Student: The target is a DUF2267 domain-containing protein from Candidatus Gottesmanbacteria, possibly just one domain of it. Its sequence is MEEKLRAIVTKIEASTLKDADKEELYATISEGLQATVWPVLLKYMPKEELEFLAADPKSRVTVESYAKLIEDTIKDGVALKEIEGLMNKVLEEVDKALIQEGMK

The starting design is a 64-residue minibinder: SKIIKIIKVLFSAFIIIRLGEENGKKEKAKKLARELIRKFILPDDEDEDEILEEYKKVAEEELQ

The predicted pose of the binder on its target:
């Protein structure tokens, strides 16, 4: 996972894309990872933490509270293994797509 | 673990972008998310936990 991600980031940053296009590409990748992994997160999420955030998402969902929810979900190892597998697959497809577009 | 930190960073980048969209600051949020990902993933001597903490604070200050 880390090696695939580093290869992707290195290709994007070394590319001739404008900064705004690089930023959009990261946003697209982040959205795709979230959409792919979200069903697994829901399966394993601590119910009380999820219910707390869902009661007022606009005021309760922050970078910090979201990061904590993710960590609490994956620290047990079962969710981590499923998520790692899905993320590796998505990152492999992203890397292939970047190579097809001529990135090294 | 490093894997957990990578996952936290990638999903923090997602929520940074969502917060920017909700507050009419999408372009600034995308720039911050790129900076977070670059600093965390590319070789650097910076502390990974300090990087994430910095970008949590910046997002709260600049995207609300």
């Amino acid at each position: 996972m880390e090696e695939k991600l580093r290869a992707i980031v290195t290709k994007i940053e070394a590319s001739t894309l404008k900064d705004a296009d690089k930023e959009e590409l990261y946003a697209t990748i982040s959205e795709g990872l979230q959409a792919t992994v979200w069903p697994v997160l829901l399966k394993y999420m601590p119910k009380e933490e999820l219910e707390f955030l869902a009661a007022d998402p606009k005021s309760r969902v922050t970078v910090e509270s979201y990061a904590k929810l993710i960590e609490d979900t994956i620290k047990d190892g079962v969710a981590l293994k499923e998520i790692e597998g899905l993320m590796n697959k998505v990152l492999e497809e992203v890397d292939k797509a970047l190579i097809q577009e001529g990135m090294k | 673990s490093k894997i957990i930190k990578i996952i936290k960073v990638l999903f923090s980048a997602f929520i940074i972008i969502r917060l920017g969209e909700e507050n009419g600051k999408k372009e600034k949020a995308k720039k911050l998310a790129r900076e977070l990902i670059r600093k965390f993933i590319l070789p650097d001597d910076e502390d990974e936990d300090e990087i994430l903490e910095e970008y949590k604070k910046v997002a709260e200050e600049e995207l609300q």

What is the site like?

Tutor: It is mostly helical. The binder's first helix lies against nonpolar target residues such as L5, I70, I74 and M87, while its second passes Y26 and the acidic E13, D19, E23 and E24. Every structure and binding effect we discuss is computed, not measured. Each trial is compared with the parent, the best design so far.

Student: Would you expect the swap I3E to help this binder engage the target?

Tutor: Yes, it is predicted to help, and this becomes the parent. Like isoleucine, the glutamate touches target M1 and E84, though it brings like charges together. That hardly explains a gain. New contacts elsewhere might: binder L10 reaches target L33, binder I16 reaches V63, and binder K31 forms a salt bridge with E23.

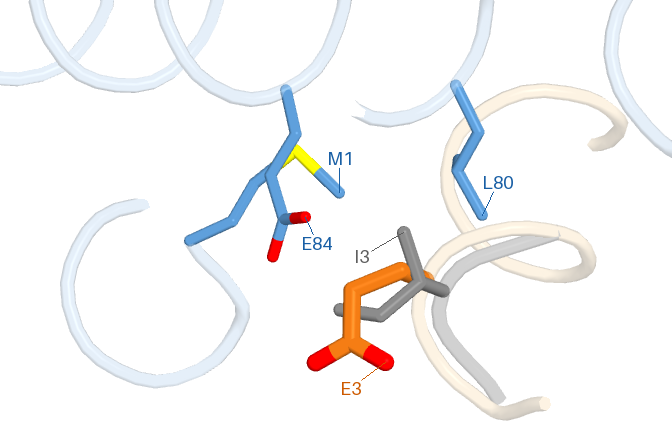
I3E beside target M1, L80 and E84, with the old side chain gray, the new one orange and target residues blue. In every panel, a dashed line is a polar contact in that particular model; the text counts only contacts that most of the models share.

Student: Which direction does affinity move with F11L and K56A?

Tutor: Upward, by prediction, so both carry forward. Leucine keeps target Q34, V37 and I70, gives up L41 and Y66, and adds M87. Alanine stays against target V63 but loses E64. A smaller hydrophobic side chain may fit better at 11, though neither swap can take the credit alone.

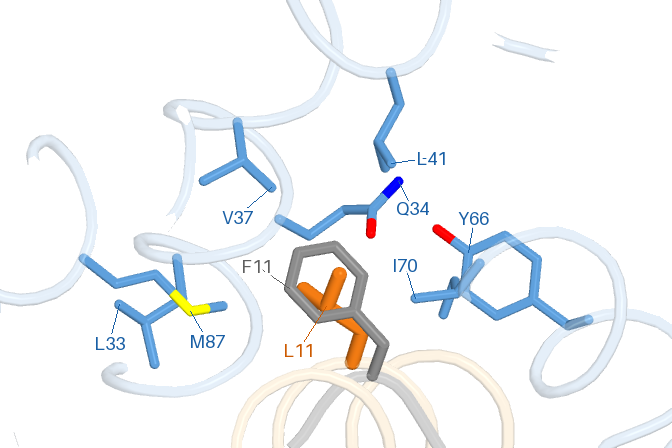
F11L among target Q34, V37, L41, Y66, I70 and M87.

Student: After L10V and K31R, does the binder bind more or less avidly?

Tutor: Apparently neither; modelled binding is about unchanged, and the parent stays. The shorter valine keeps target L33 but loses L5, and arginine touches target E23 without lysine's salt bridge. Binder L11 picks up target L33 and Y66, perhaps compensating.

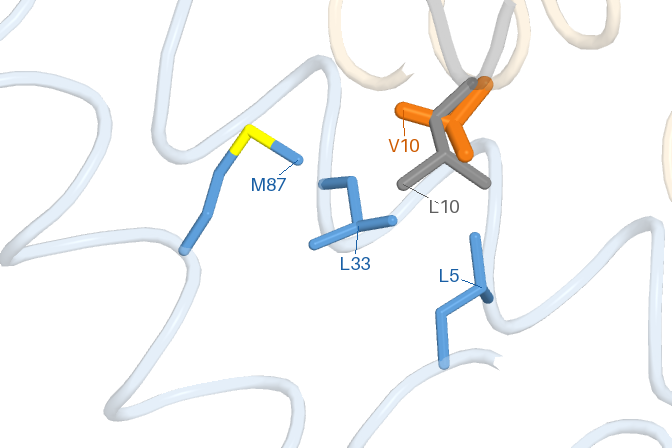
L10V near target L5, L33 and M87.

Student: Could K8I, K30R and K31R give a tighter hold?

Tutor: No, the predicted hold stays similar. Isoleucine trades the salt bridge with target E71 for contact with I70. The arginines remain beside target E24 and E23 without the lysines' bridges. None of these charge pairs looks indispensable.

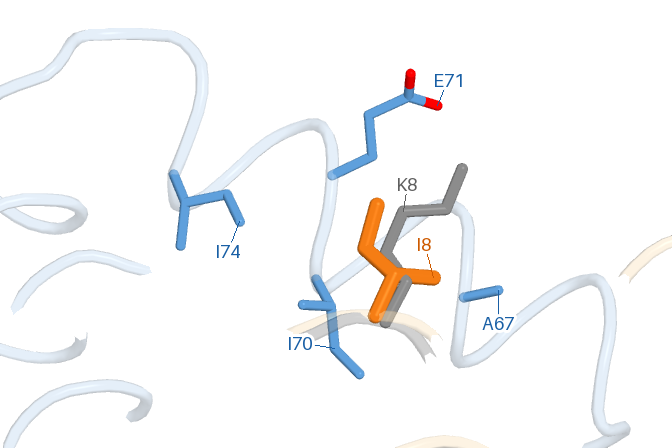
K8I beside target A67, I70, E71 and I74.

Student: Would you expect L10Q with K30E to help engagement?

Tutor: No, it should hinder it badly. Glutamine keeps target L5 and L33 and adds M87, but puts a polar amide in nonpolar surroundings. Glutamate loses the bridge to target E24 and sits against the similarly charged E23. Either mismatch could be responsible.

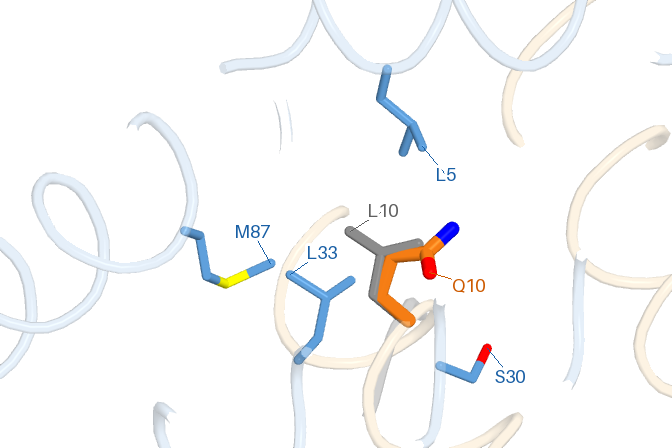
L10Q among target L5, S30, L33 and M87.

Student: Where does affinity go with I37M and E60R?

Tutor: Its predicted level stays put. Methionine rests against target Y26 as isoleucine does. Position 60, which only grazes target T62 in the parent, gains a salt bridge with target E64. Other contacts come and go, with no net benefit.

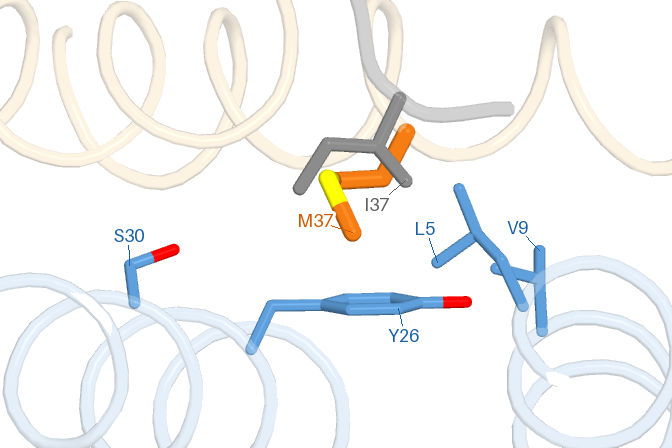
I37M near target L5, V9, Y26 and S30.

Student: Is binding more or less avid after I17A and I41L?

Tutor: Less avid, the prediction suggests. Alanine loses isoleucine's contact with target A27. Leucine keeps target L5, R6 and V9, along with the backbone hydrogen bond to R6. The lost packing at 17 is a plausible cause, but the changed shape at 41 may matter too.

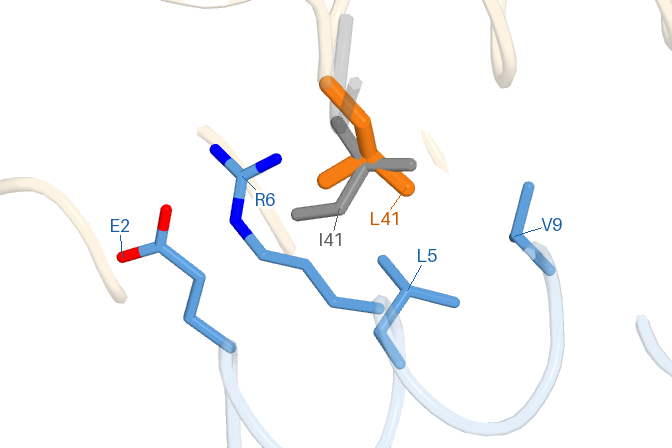
I41L against target E2, L5, R6 and V9.

Student: Could R34Q tighten the hold?

Tutor: No, the computed hold is far looser. Arginine forms salt bridges with target E13, D19 and E23. Neutral glutamine still touches target E23 and Y26 but forms no such bridges. As this swap comes alone, it strongly suggests that the acidic cluster wants a long, positive side chain, despite target K22 nearby.

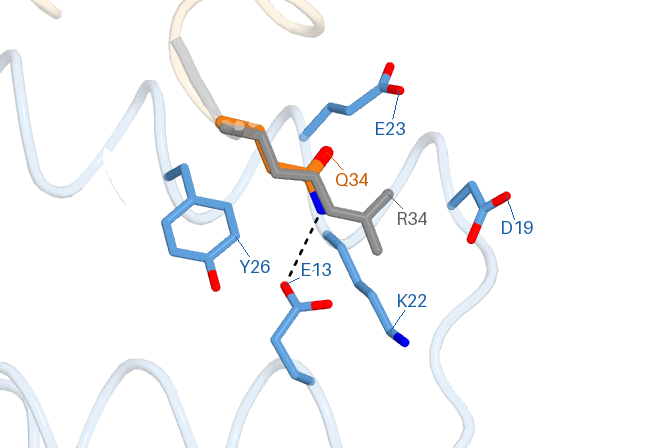
R34Q facing target E13, D19, K22, E23 and Y26.

Student: Should K30R and L42Y help the binder engage?

Tutor: No, predicted engagement seems unaffected. Arginine touches target E24 and A27 without the bridge to E24. Tyrosine, in a binder loop, exchanges leucine's nonpolar contact with target V9 for a hydrogen bond to T10, possibly an even trade.

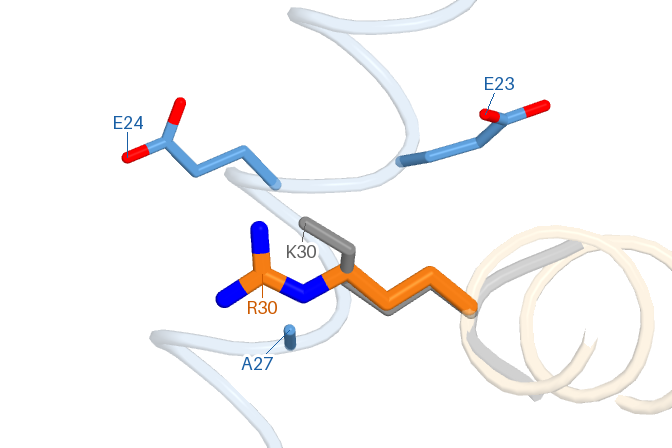
K30R beside target E23, E24 and A27.

Student: Which way does affinity move with F14A, R18Q and K31R?

Tutor: Nowhere much, as modelled. Alanine loses the ring's contact with target E31 but keeps S30 and Q34. Glutamine just brushes target Q34, whereas R18 has no lasting contact, and position 31 again loses its bridge. The ring at 14 seems less important than its size suggests, perhaps because its neighbours are polar.

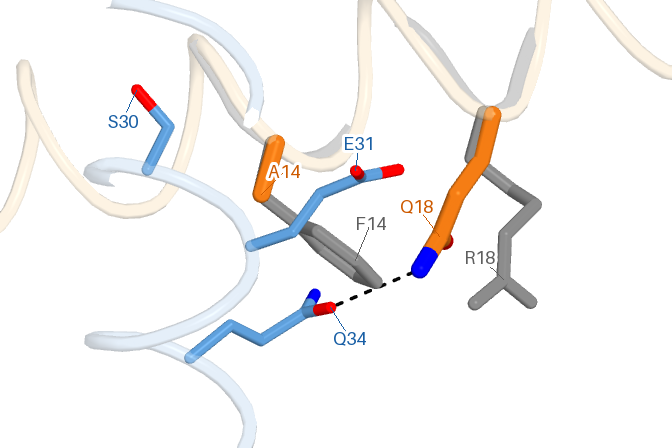
F14A and R18Q near target S30, E31 and Q34.

Student: After E22S, K31R and E54K, is binding more or less avid?

Tutor: More avid, by prediction, and all three enter the parent. The contacts don't explain it. Binder positions 22 and 54 have no lasting target contact before or after, while binder R31 and R38 lack the parent's bridges to target E23 and E13. A more positive binder may suit this acidic target, but that is an inference about the whole set.

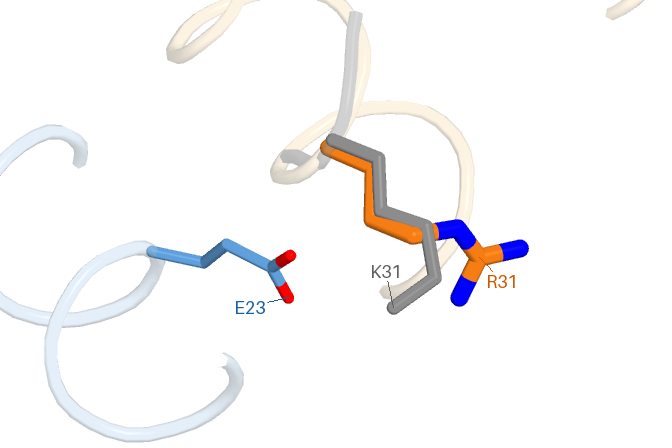
K31R beside target E23.

Student: Could I41V and L52F give a tighter hold?

Tutor: No, a similar one is predicted, so the parent stays. Valine still meets target L5, R6 and V9, suggesting that a smaller branched side chain suffices. Phenylalanine settles against target V63 and A67, which leucine only skims, without evident profit.

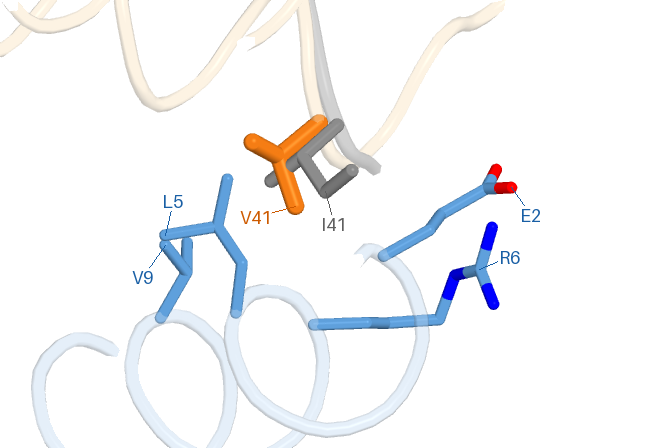
I41V against target E2, L5, R6 and V9.

Student: Would you expect K30R alone to help?

Tutor: No, engagement looks unaffected in the prediction. Arginine keeps the positive charge and stays against target A27 and E24, though the salt bridge goes. That particular bridge appears dispensable.

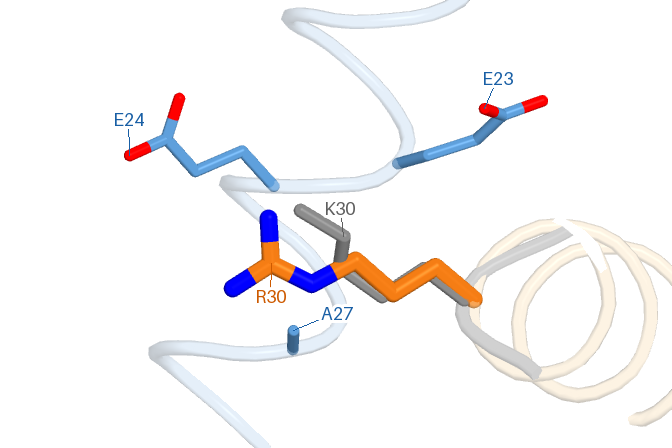
K30R near target E23, E24 and A27.

Student: Which direction does affinity take with R31S, I37S and L42P?

Tutor: Steeply downward, by prediction. S31 hardly reaches target E23, S37 offers target Y26 a small polar group in place of a hydrophobic one, and P42 loses target V9. The binder shifts position, and its first helix loses contacts with target M1, E2 and Q34. The second helix may help seat the whole binder, though no single swap can be blamed.

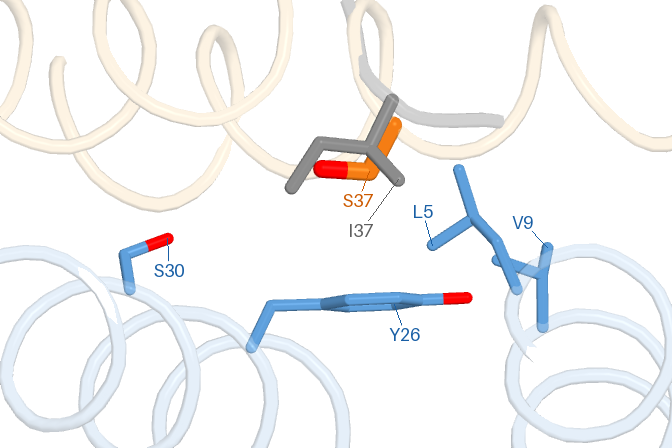
I37S near target L5, V9, Y26 and S30.

Student: After S12D, does it bind more or less avidly?

Tutor: Less avidly, the modelling suggests. Serine lightly brushes target V63 and A67. Aspartate presses against V63, and binder K8 loses target A67. A charged group probably pays to shed water beside this nonpolar patch and gets little back.

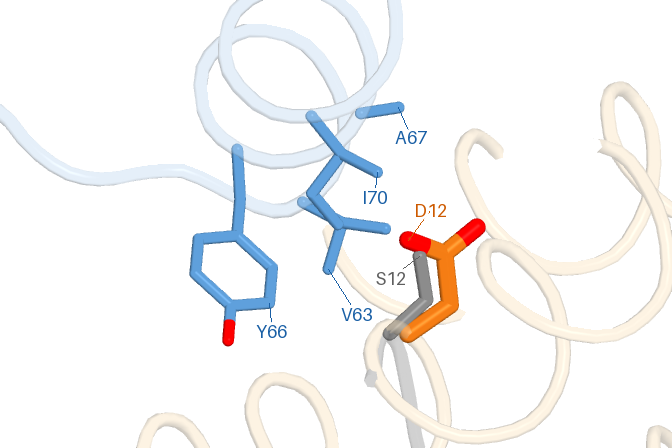
S12D beside target V63, Y66, A67 and I70.

Student: Could K2R, I4M and F14A strengthen the hold?

Tutor: No, the computed hold stays similar. Arginine keeps the bridge to target E2 but approaches the positive target R6. Methionine keeps target I74 and L80 and adds K75. Alanine at 14 again loses target E31 without an overall penalty.

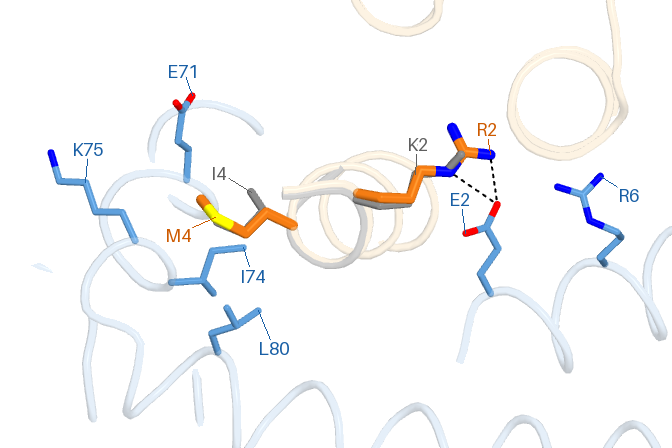
I4M and K2R with target E2, R6, E71, I74, K75 and L80.

Student: Would you expect K2R with I15F to help engagement?

Tutor: No, it should be little affected. Arginine again pairs with target E2 near R6. Phenylalanine keeps isoleucine's contacts with target V63 and Y66 and extends to V61 and T62. The patch seems to accept a larger hydrophobic group without clearly rewarding it.

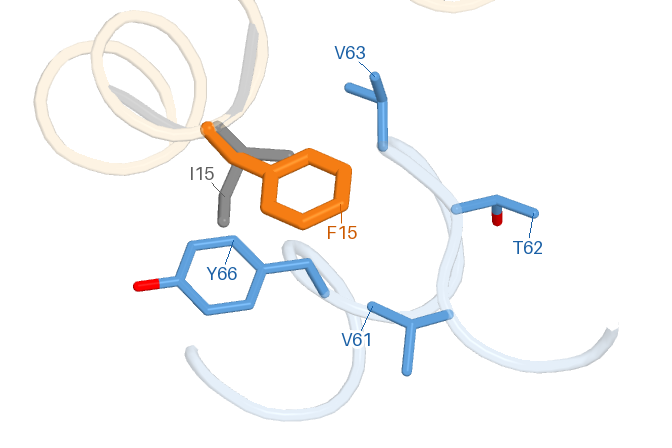
I15F against target V61, T62, V63 and Y66.

Student: How does affinity move with K2M?

Tutor: It is predicted to stay put. Methionine still touches target E2 but cannot form lysine's salt bridge. That pair, at the end of the helix, may be too exposed to water to contribute much.

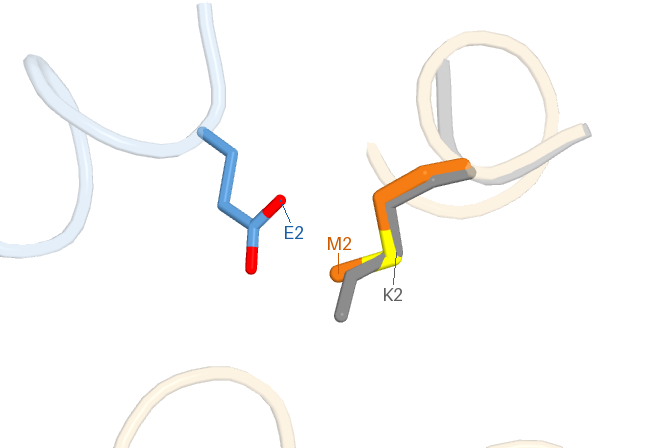
K2M beside target E2.

Student: Is binding more or less avid after K26N?

Tutor: Apparently neither, in the prediction. Neither lysine nor asparagine makes lasting target contact, although binder K30 gains a touch on target E23. Removing this positive charge costs nothing evident, so net charge alone is an incomplete guide.

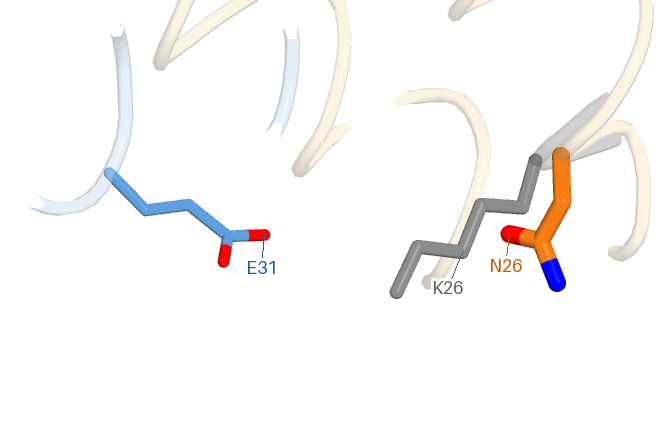
K26N with target E31.

Student: Which design comes out best overall?

Tutor: The one carrying I3E, F11L, K56A, E22S, K31R and E54K. It is predicted to bind far better than the start, and its modelled interface is confident. Its sequence is SKEIKIIKVLLSAFIIIRLGESNGKKEKAKRLARELIRKFILPDDEDEDEILEKYAKVAEEELQ

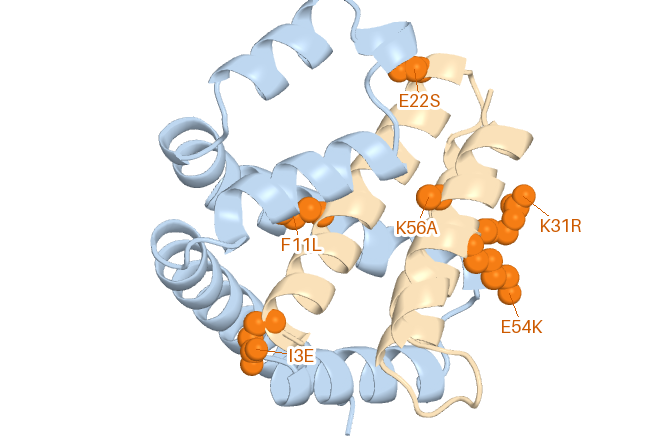
The final complex, with the target pale blue, the binder pale orange and side chains that differ from the start as orange spheres.

Student: So what does this target want from a binder?

Tutor: The predictions favor a hydrophobic face on the first helix. Binder I4 and I7 meet target I74, binder L10 and L11 cover the region around target L33, V37, I70 and M87, and binder I15 meets target V63 and Y66. Extra bulk brings no clear gain, and the ring at 14 seems optional.

On the second helix, they favor arginine at 34, facing target E13, D19 and E23, which is the clearest single requirement. Hydrophobic side chains at 37 and 41 suit target Y26, L5 and V9, and lysine or arginine suits 30 and 31. The bridges from binder positions 2, 8, 30 and 31 look expendable.

They argue against glutamine at 34 and aspartate at 12. With less certainty, since these swaps come in groups, they also discourage a polar residue at 10, an acid at 30, alanine at 17 with leucine at 41, and serines at 31 and 37 with proline at 42.